# Tuning a nanobody against a DUF4019 domain-containing protein

The target, a DUF4019 domain-containing protein: MALLAAACGVKENMELAGQEVESFHSQYDKQDYPAIWRTTSREFRKVTTEKDFERLLVAIRTKLGAVKSSEQSGWQANTNNGVSTVVINTKTSFEKGDGIETFTFVKEGEGLKLLGYNINSDALIYN

The starting nanobody, numbered sequentially along its chain: QVQLVETGGGLVQAGGSLRLSCATSGFGYIALFDGWYRQAPGKERELVASIDLAPIEKYADSVKGRFTISRDNAKNTISLEMNSLKPDDTAVYYCNIRGMMAFARDNWGQGTQVTVSS

Co-folded model of the target and the binder:
Amino acid sequence: MALLAAACGVKENMELAGQEVESFHSQYDKQDYPAIWRTTSREFRKVTTEKDFERLLVAIRTKLGAVKSSEQSGWQANTNNGVSTVVINTKTSFEKGDGIETFTFVKEGEGLKLLGYNINSDALIYN
Amino acid sequence: QVQLVETGGGLVQAGGSLRLSCATSGFGYIALFDGWYRQAPGKERELVASIDLAPIEKYADSVKGRFTISRDNAKNTISLEMNSLKPDDTAVYYCNIRGMMAFARDNWGQGTQVTVSS
């Protein structure tokens, strides 16, 4: 009983994280950065402001363009001291170059909120 | 797997200047958010300066007007120009690459010591 409940919880969080990555890319493509900001966690908002976050997304969008395709290349789920996190890595092709993205989500209530975002791409350096 | 090597520290008299440099190697050098941090004995590590992709530079209040962060993408280096140094600036200085994360990760180099004598 307990093992089945734990496996369902991890699977549910993994499914939610996948949906959040797809939503992130869709909103990024539409340049709807306020919508992305609304998915950020309380802890994320302690390290940046909406305006600075959106400016960074604009800079990424300018240098890389829209998403052409993306595939999950790895994931990790952890629960430490009652805090559940999920990390998703993607290999993403953009109009102007490729990148490896890392999404970190934290569970807040029944949903997942963005706790961290990173992208590694040579196109960000040279474009 | 990113390796961070800080250089440029040393002993300097108050009012002097130093230039710190951070070289990165390995997979995953990140242009999104790079920062310089410092840790004085008995104190917690603190963010001193950061630069992002846009770029936006941000500084701790204690160093505004005296420190300047910069990035050289061709050399994969991040520098911190420190002018008008004060004894309170004495610390080990670290660079870190962290994207937009809520917390710093355990990817720290050994740092470089800056000692400012009065």

All structures and outcomes here are predictions from a structural model, unverified by measurement.

## The CDR1 loop

The first variant combined Tyr29Ser, Ile30Thr and Phe33Arg. The starting nanobody could not be placed reliably on the target, so the old residues had no known partners. The trio appeared to improve predicted binding and became the running best. Thr30 lay against the target's Asn120, Ser121 and Ile125, Arg33 hydrogen-bonded to the backbone of target Val47, and Ser29 made no lasting contact. The new polar groups may have helped settle the loop, though no single mutation could be credited.

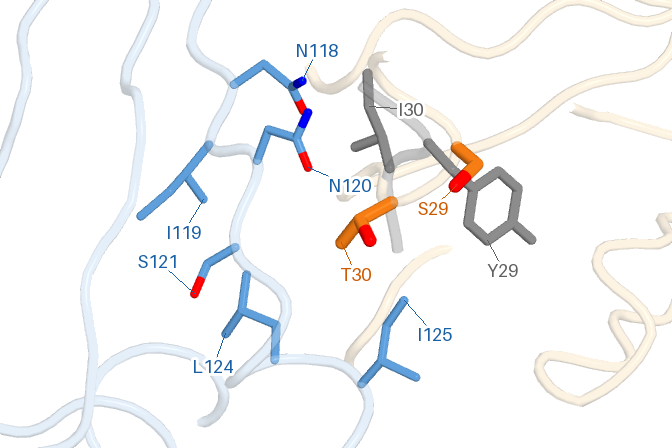
Ile30Thr and Tyr29Ser near target Asn120, Ser121 and Ile125, with old side chains gray, new ones orange and target residues blue. These views use one predicted model apiece and draw its polar contacts as dashes; the discussion ignores those that don't recur across predictions.

## CDR3 beside the target's strand

Gly99Ile added a branched side chain where glycine had grazed the target's Tyr117 and Asn118. The model's guess was that this greatly weakened binding. The variant had no dependable pose, perhaps because running close to this strand required glycine's small size or flexible backbone.

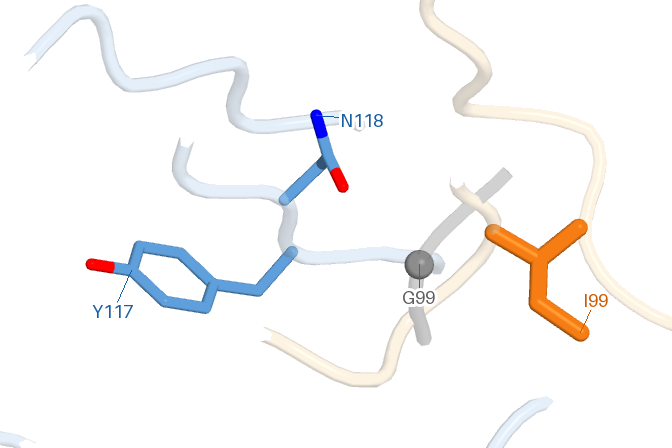
Gly99Ile beside target Tyr117 and Asn118.

## CDR2, CDR1 and the target's helical face

Ala54Tyr enlarged a residue that had lightly touched Arg55, Leu56 and Ala59 on a target helix. The result was a predicted affinity loss. The model could no longer place the nanobody with confidence, which suggested too little room for an aromatic ring.

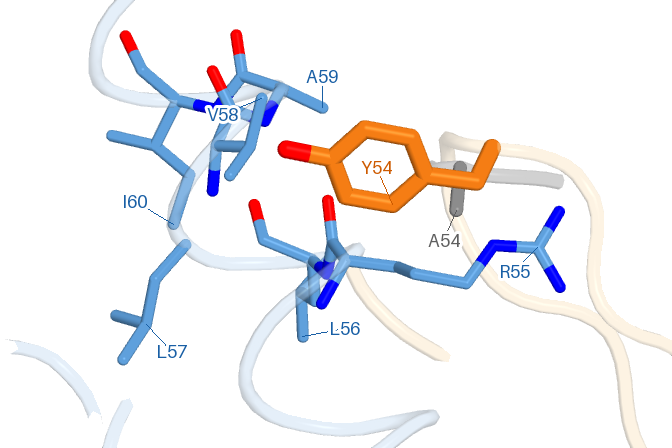
Ala54Tyr, overlaid on the earlier pose, near target Arg55, Leu56 and Ala59.

Lys58Arg altered the nanobody's side of a salt bridge with target Asp52. For predicted binding, the mutation was harmful. No clear pose emerged even though the charge was kept. Arginine's broad tip may have fitted less well than lysine's compact amine, but the contacts did not settle this.

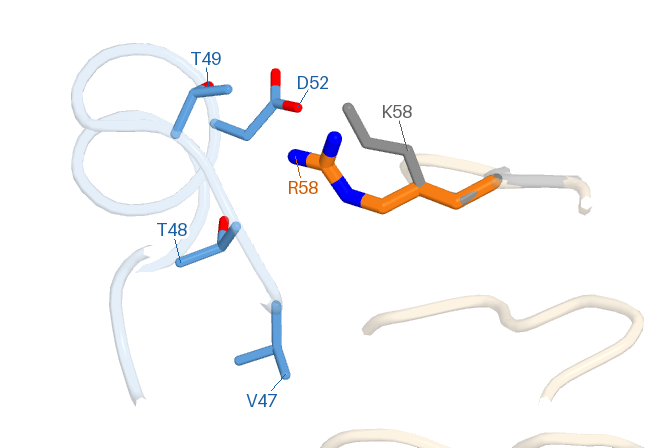
Lys58Arg, overlaid on the earlier pose, near target Asp52.

Phe27Trp and Leu53Tyr came together. Phe27 had brushed the target's Ile100 and Asn120, while Leu53 had rested on target Leu56 and Leu124. The pair appeared to impair predicted binding. The binding mode became uncertain, and either larger side chain could have crowded its site.

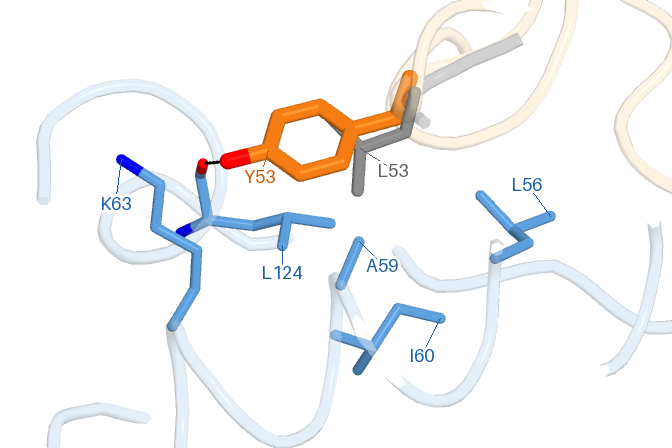
Leu53Tyr among target Leu56, Ala59, Ile60 and Leu124.

The next variant carried Leu32Asn and Asp52His. Leu32 had nestled among the target's Leu56, Ile60, Tyr117, Asn118 and Ile119, and the nanobody's Asp52 had leaned on Leu56. By the model's estimate, binding weakened sharply. No reliable pose remained. An amide in leucine's largely hydrophobic niche was a plausible cause, since burying polar groups without partners is costly, but the histidine may also have contributed.

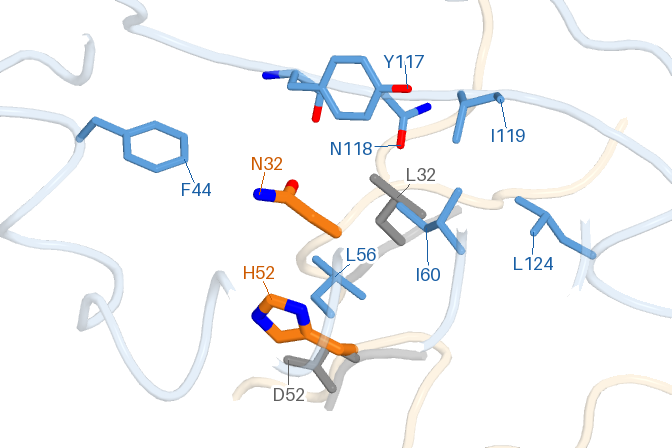
Leu32Asn and Asp52His, overlaid on the earlier pose, near target Leu56, Ile60 and Ile119.

Phe27Gly removed the ring that had skimmed target Ile100 and Asn120, while Leu32Gln replaced the same nestled leucine. This variant brought a large predicted affinity loss. Again the model found no convincing placement. Both variants with an amide at position 32 had fared badly, consistent with a need for a nonpolar side chain, although neither tested that change alone.

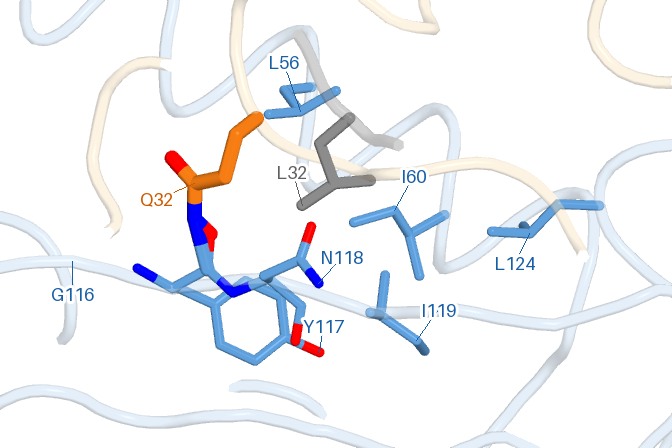
Leu32Gln among target Leu56, Ile60, Tyr117 and Ile119.

## CDR3 and the hydrophobic patch

Met100Gly deleted a side chain that had contacted the target's Phe44, Thr48, Phe53 and Leu56, at a position whose backbone hydrogen-bonded to that of target Tyr117. For predicted binding, this was beneficial, and the variant became the running best.

Gly100 only grazed Tyr117 and Asn118, but the pose shifted. The nanobody's Asp52 gained a salt bridge with target Arg55, Ala54 settled against that arginine, and Gly99 gained a backbone hydrogen bond to Asn118. Leu32 lost contact with Leu56, Tyr117 and Asn118. Neighboring Met101 now occupied much of Met100's former site, so the glycine probably let the loop reseat itself while keeping the patch covered.

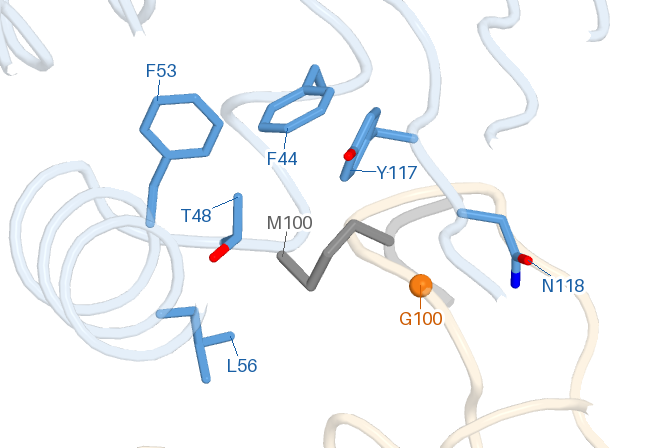
Met100Gly near target Phe44, Phe53, Leu56 and Tyr117.

Met101Ile changed that neighbor, which had lain against the target's Phe53, Leu56 and Leu57 and paired its backbone with Tyr117. The mutation appeared to reduce predicted binding. The pose became unreliable. Isoleucine is also hydrophobic, but it is shorter and branches near the backbone, so it may have lacked methionine's flexible reach.

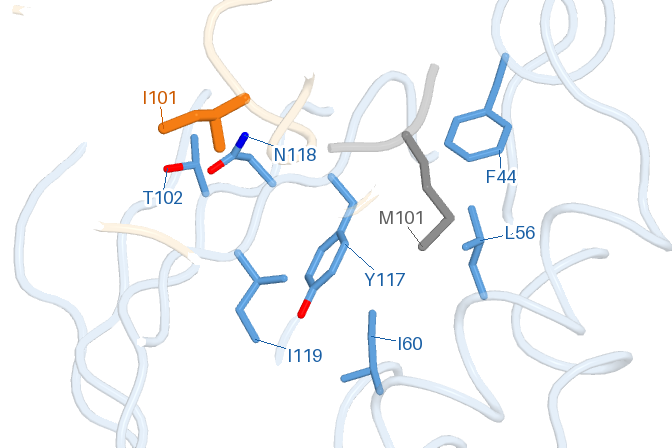
Met101Ile, overlaid on the earlier pose, near target Phe44, Leu56 and Tyr117.

Leu53Ile and Ala102Gly followed. Leu53 had been touching the target's Ala59, Ile60 and Lys63, and Ala102 had touched target Phe44. The model's guess was that the pair greatly strengthened binding, making this the running best.

Ile53 kept only the Ala59 contact, while Gly102 formed a backbone hydrogen bond to target Thr48. Met101 now reached Phe44, and the nanobody's Arg105 gained a backbone hydrogen bond to Asn118. Removing alanine's methyl group may have let CDR3 sit closer, though the two mutations were never separated.

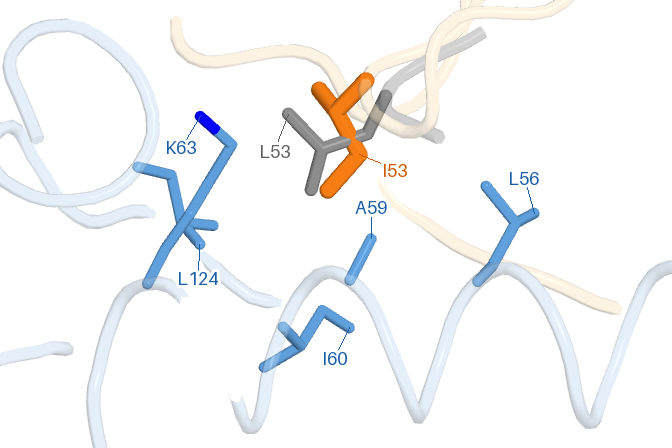
Leu53Ile beside target Ala59, Ile60 and Lys63.

## Around the target's Asn120 and Arg55

Thr30Ile, Ile56Thr and Arg105Gly spanned all three CDRs. Thr30 had hydrogen-bonded to the target's Asn120 and the backbone of Ser121, while touching Leu124 and Ile125. Ile56 had rested on target Arg55, and Arg105 had made its backbone bond to Asn118. The outcome was a large predicted affinity loss.

Ile30 kept the Leu124 and Ile125 contacts but, lacking a hydroxyl, lost the hydrogen bonds. Gly105 made no lasting contact, and Phe27 left target Ile100. Thr56 gained a hydrogen bond to Arg55, which apparently could not offset the other changes.

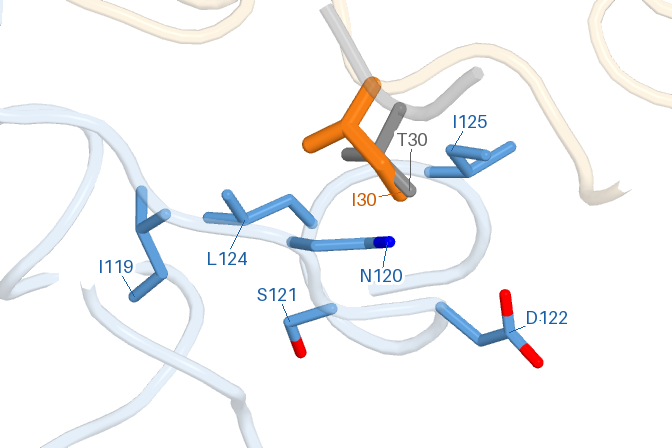
Thr30Ile near target Asn120, Ser121, Leu124 and Ile125.

Ala54Leu enlarged the alanine resting on target Arg55. For predicted binding, it was very harmful. Leu54 touched both Arg55 and Ala59, yet Arg105 in CDR3 lost its bond to Asn118. As with tyrosine, the extra bulk probably disturbed the nanobody's seating, so more local contact did not mean a better interface.

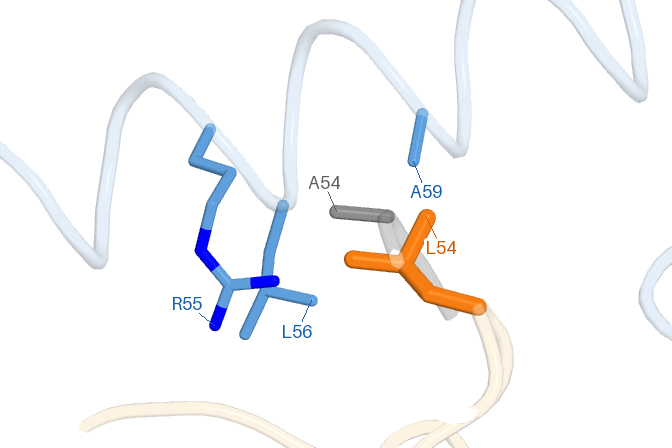
Ala54Leu beside target Arg55, Leu56 and Ala59.

## CDR1 and CDR3 along the strand

Thr30Leu, Leu32Ala and Gly99Ile were combined. Thr30 had bonded to the target's Asn120 and Ser121, Leu32 had contacted Ile60 and Ile119, and Gly99's backbone had bonded to Asn118 and Ile119. Together the mutations appeared to impair predicted binding.

Leu30 took over Leu32's former partners and paired its backbone with Ile119, while Ser29 hydrogen-bonded to Asn120. Ala32 merely brushed target Leu56, and Ile99 only grazed Asn118. The nanobody also lost its Phe27–Ile100, Gly102–Thr48 and Phe103–Glu43 contacts (target residue second). CDR1 seemed to compensate partly while CDR3 loosened, in keeping with the earlier result for Gly99Ile alone.

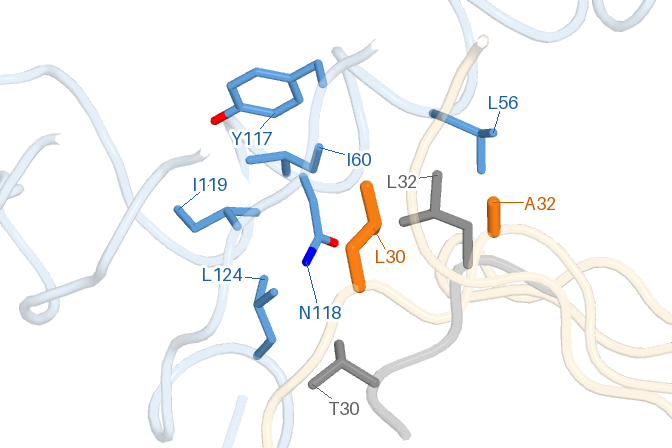
Thr30Leu and Leu32Ala near target Leu56, Ile60 and Ile119, with the previous binder overlaid on the new pose.

Gly28Ser came with Phe103Pro. Gly28 had lightly touched target Asn120, while Phe103 had covered target Glu43, Val47 and Leu115 and paired its backbone with Leu115. By the model's estimate, the pair weakened binding.

Ser28 brushed target Asp122. Pro103 kept phenylalanine's neighbors but lost the backbone bond, plausibly because proline has no amide hydrogen to donate. Gly99's bond to Ile119 also disappeared, as did the contacts of Phe27 with Ile100 and Thr30 with Leu124. The serine's share was unclear.

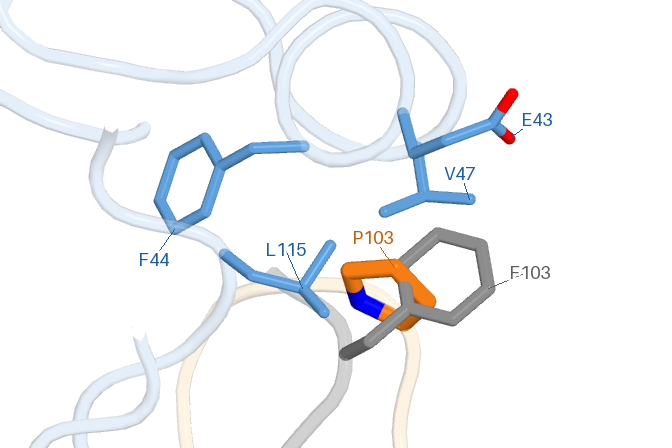
Phe103Pro near target Glu43, Val47 and Leu115.

Gly28Ser was also paired with Ala54Leu, changing the glycine near target Asn120 and the alanine on target Arg55. This gave a large predicted affinity loss. Ser28 again skimmed Asp122, and Leu54 touched Ala59 instead of Arg55. Both Gly99 and Arg105 lost their bonds to Asn118, and Phe27 left Ile100. Ala54Leu had been very costly alone, so it may have sufficed to explain the result.

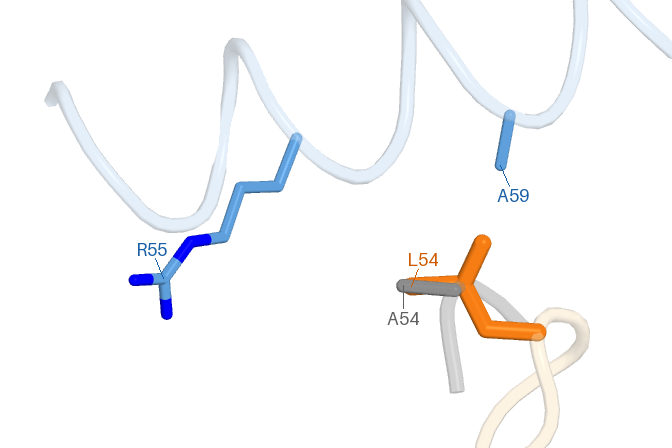
Ala54Leu beside target Arg55 and Ala59.

## The whole interface

The best design carried Tyr29Ser, Ile30Thr, Phe33Arg, Leu53Ile, Met100Gly and Ala102Gly. It was predicted to bind far better than the starting nanobody, with moderate confidence in the modelled interface.

Its sequence: QVQLVETGGGLVQAGGSLRLSCATSGFGSTALRDGWYRQAPGKERELVASIDIAPIEKYADSVKGRFTISRDNAKNTISLEMNSLKPDDTAVYYCNIRGGMGFARDNWGQGTQVTVSS

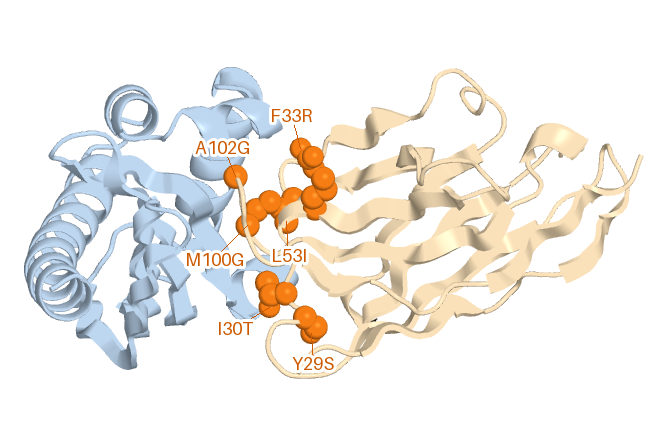
The final complex, with the target pale blue, the nanobody pale orange and side chains that differ from the start shown as orange spheres.

## What this target wants from a binder

The predictions favored a CDR3 that hydrogen-bonded through its backbone to the target's Leu115–Ile119 strand, using positions 99, 101, 103 and 105. Glycine suited 99 and 100, and probably 102. A long, flexible methionine at 101 covered target Phe44, Phe53, Leu56 and Leu57, while Phe103 covered Val47 and Leu115.

In CDR1, the favored designs had a small hydroxyl-bearing residue at 30 for target Asn120 and Ser121, and a hydrophobic leucine at 32 for Ile60 and Ile119, though the evidence came from combined mutations. In CDR2, they had an acid at 52 facing target Arg55, an aliphatic residue at 53, a small alanine at 54, and lysine at 58 facing target Asp52.

The predictions argued against bulk at 54, isoleucine at 99 or 101, and arginine at 58. Less directly, they disfavored amides at 32, purely hydrophobic replacements for Thr30, and proline at 103.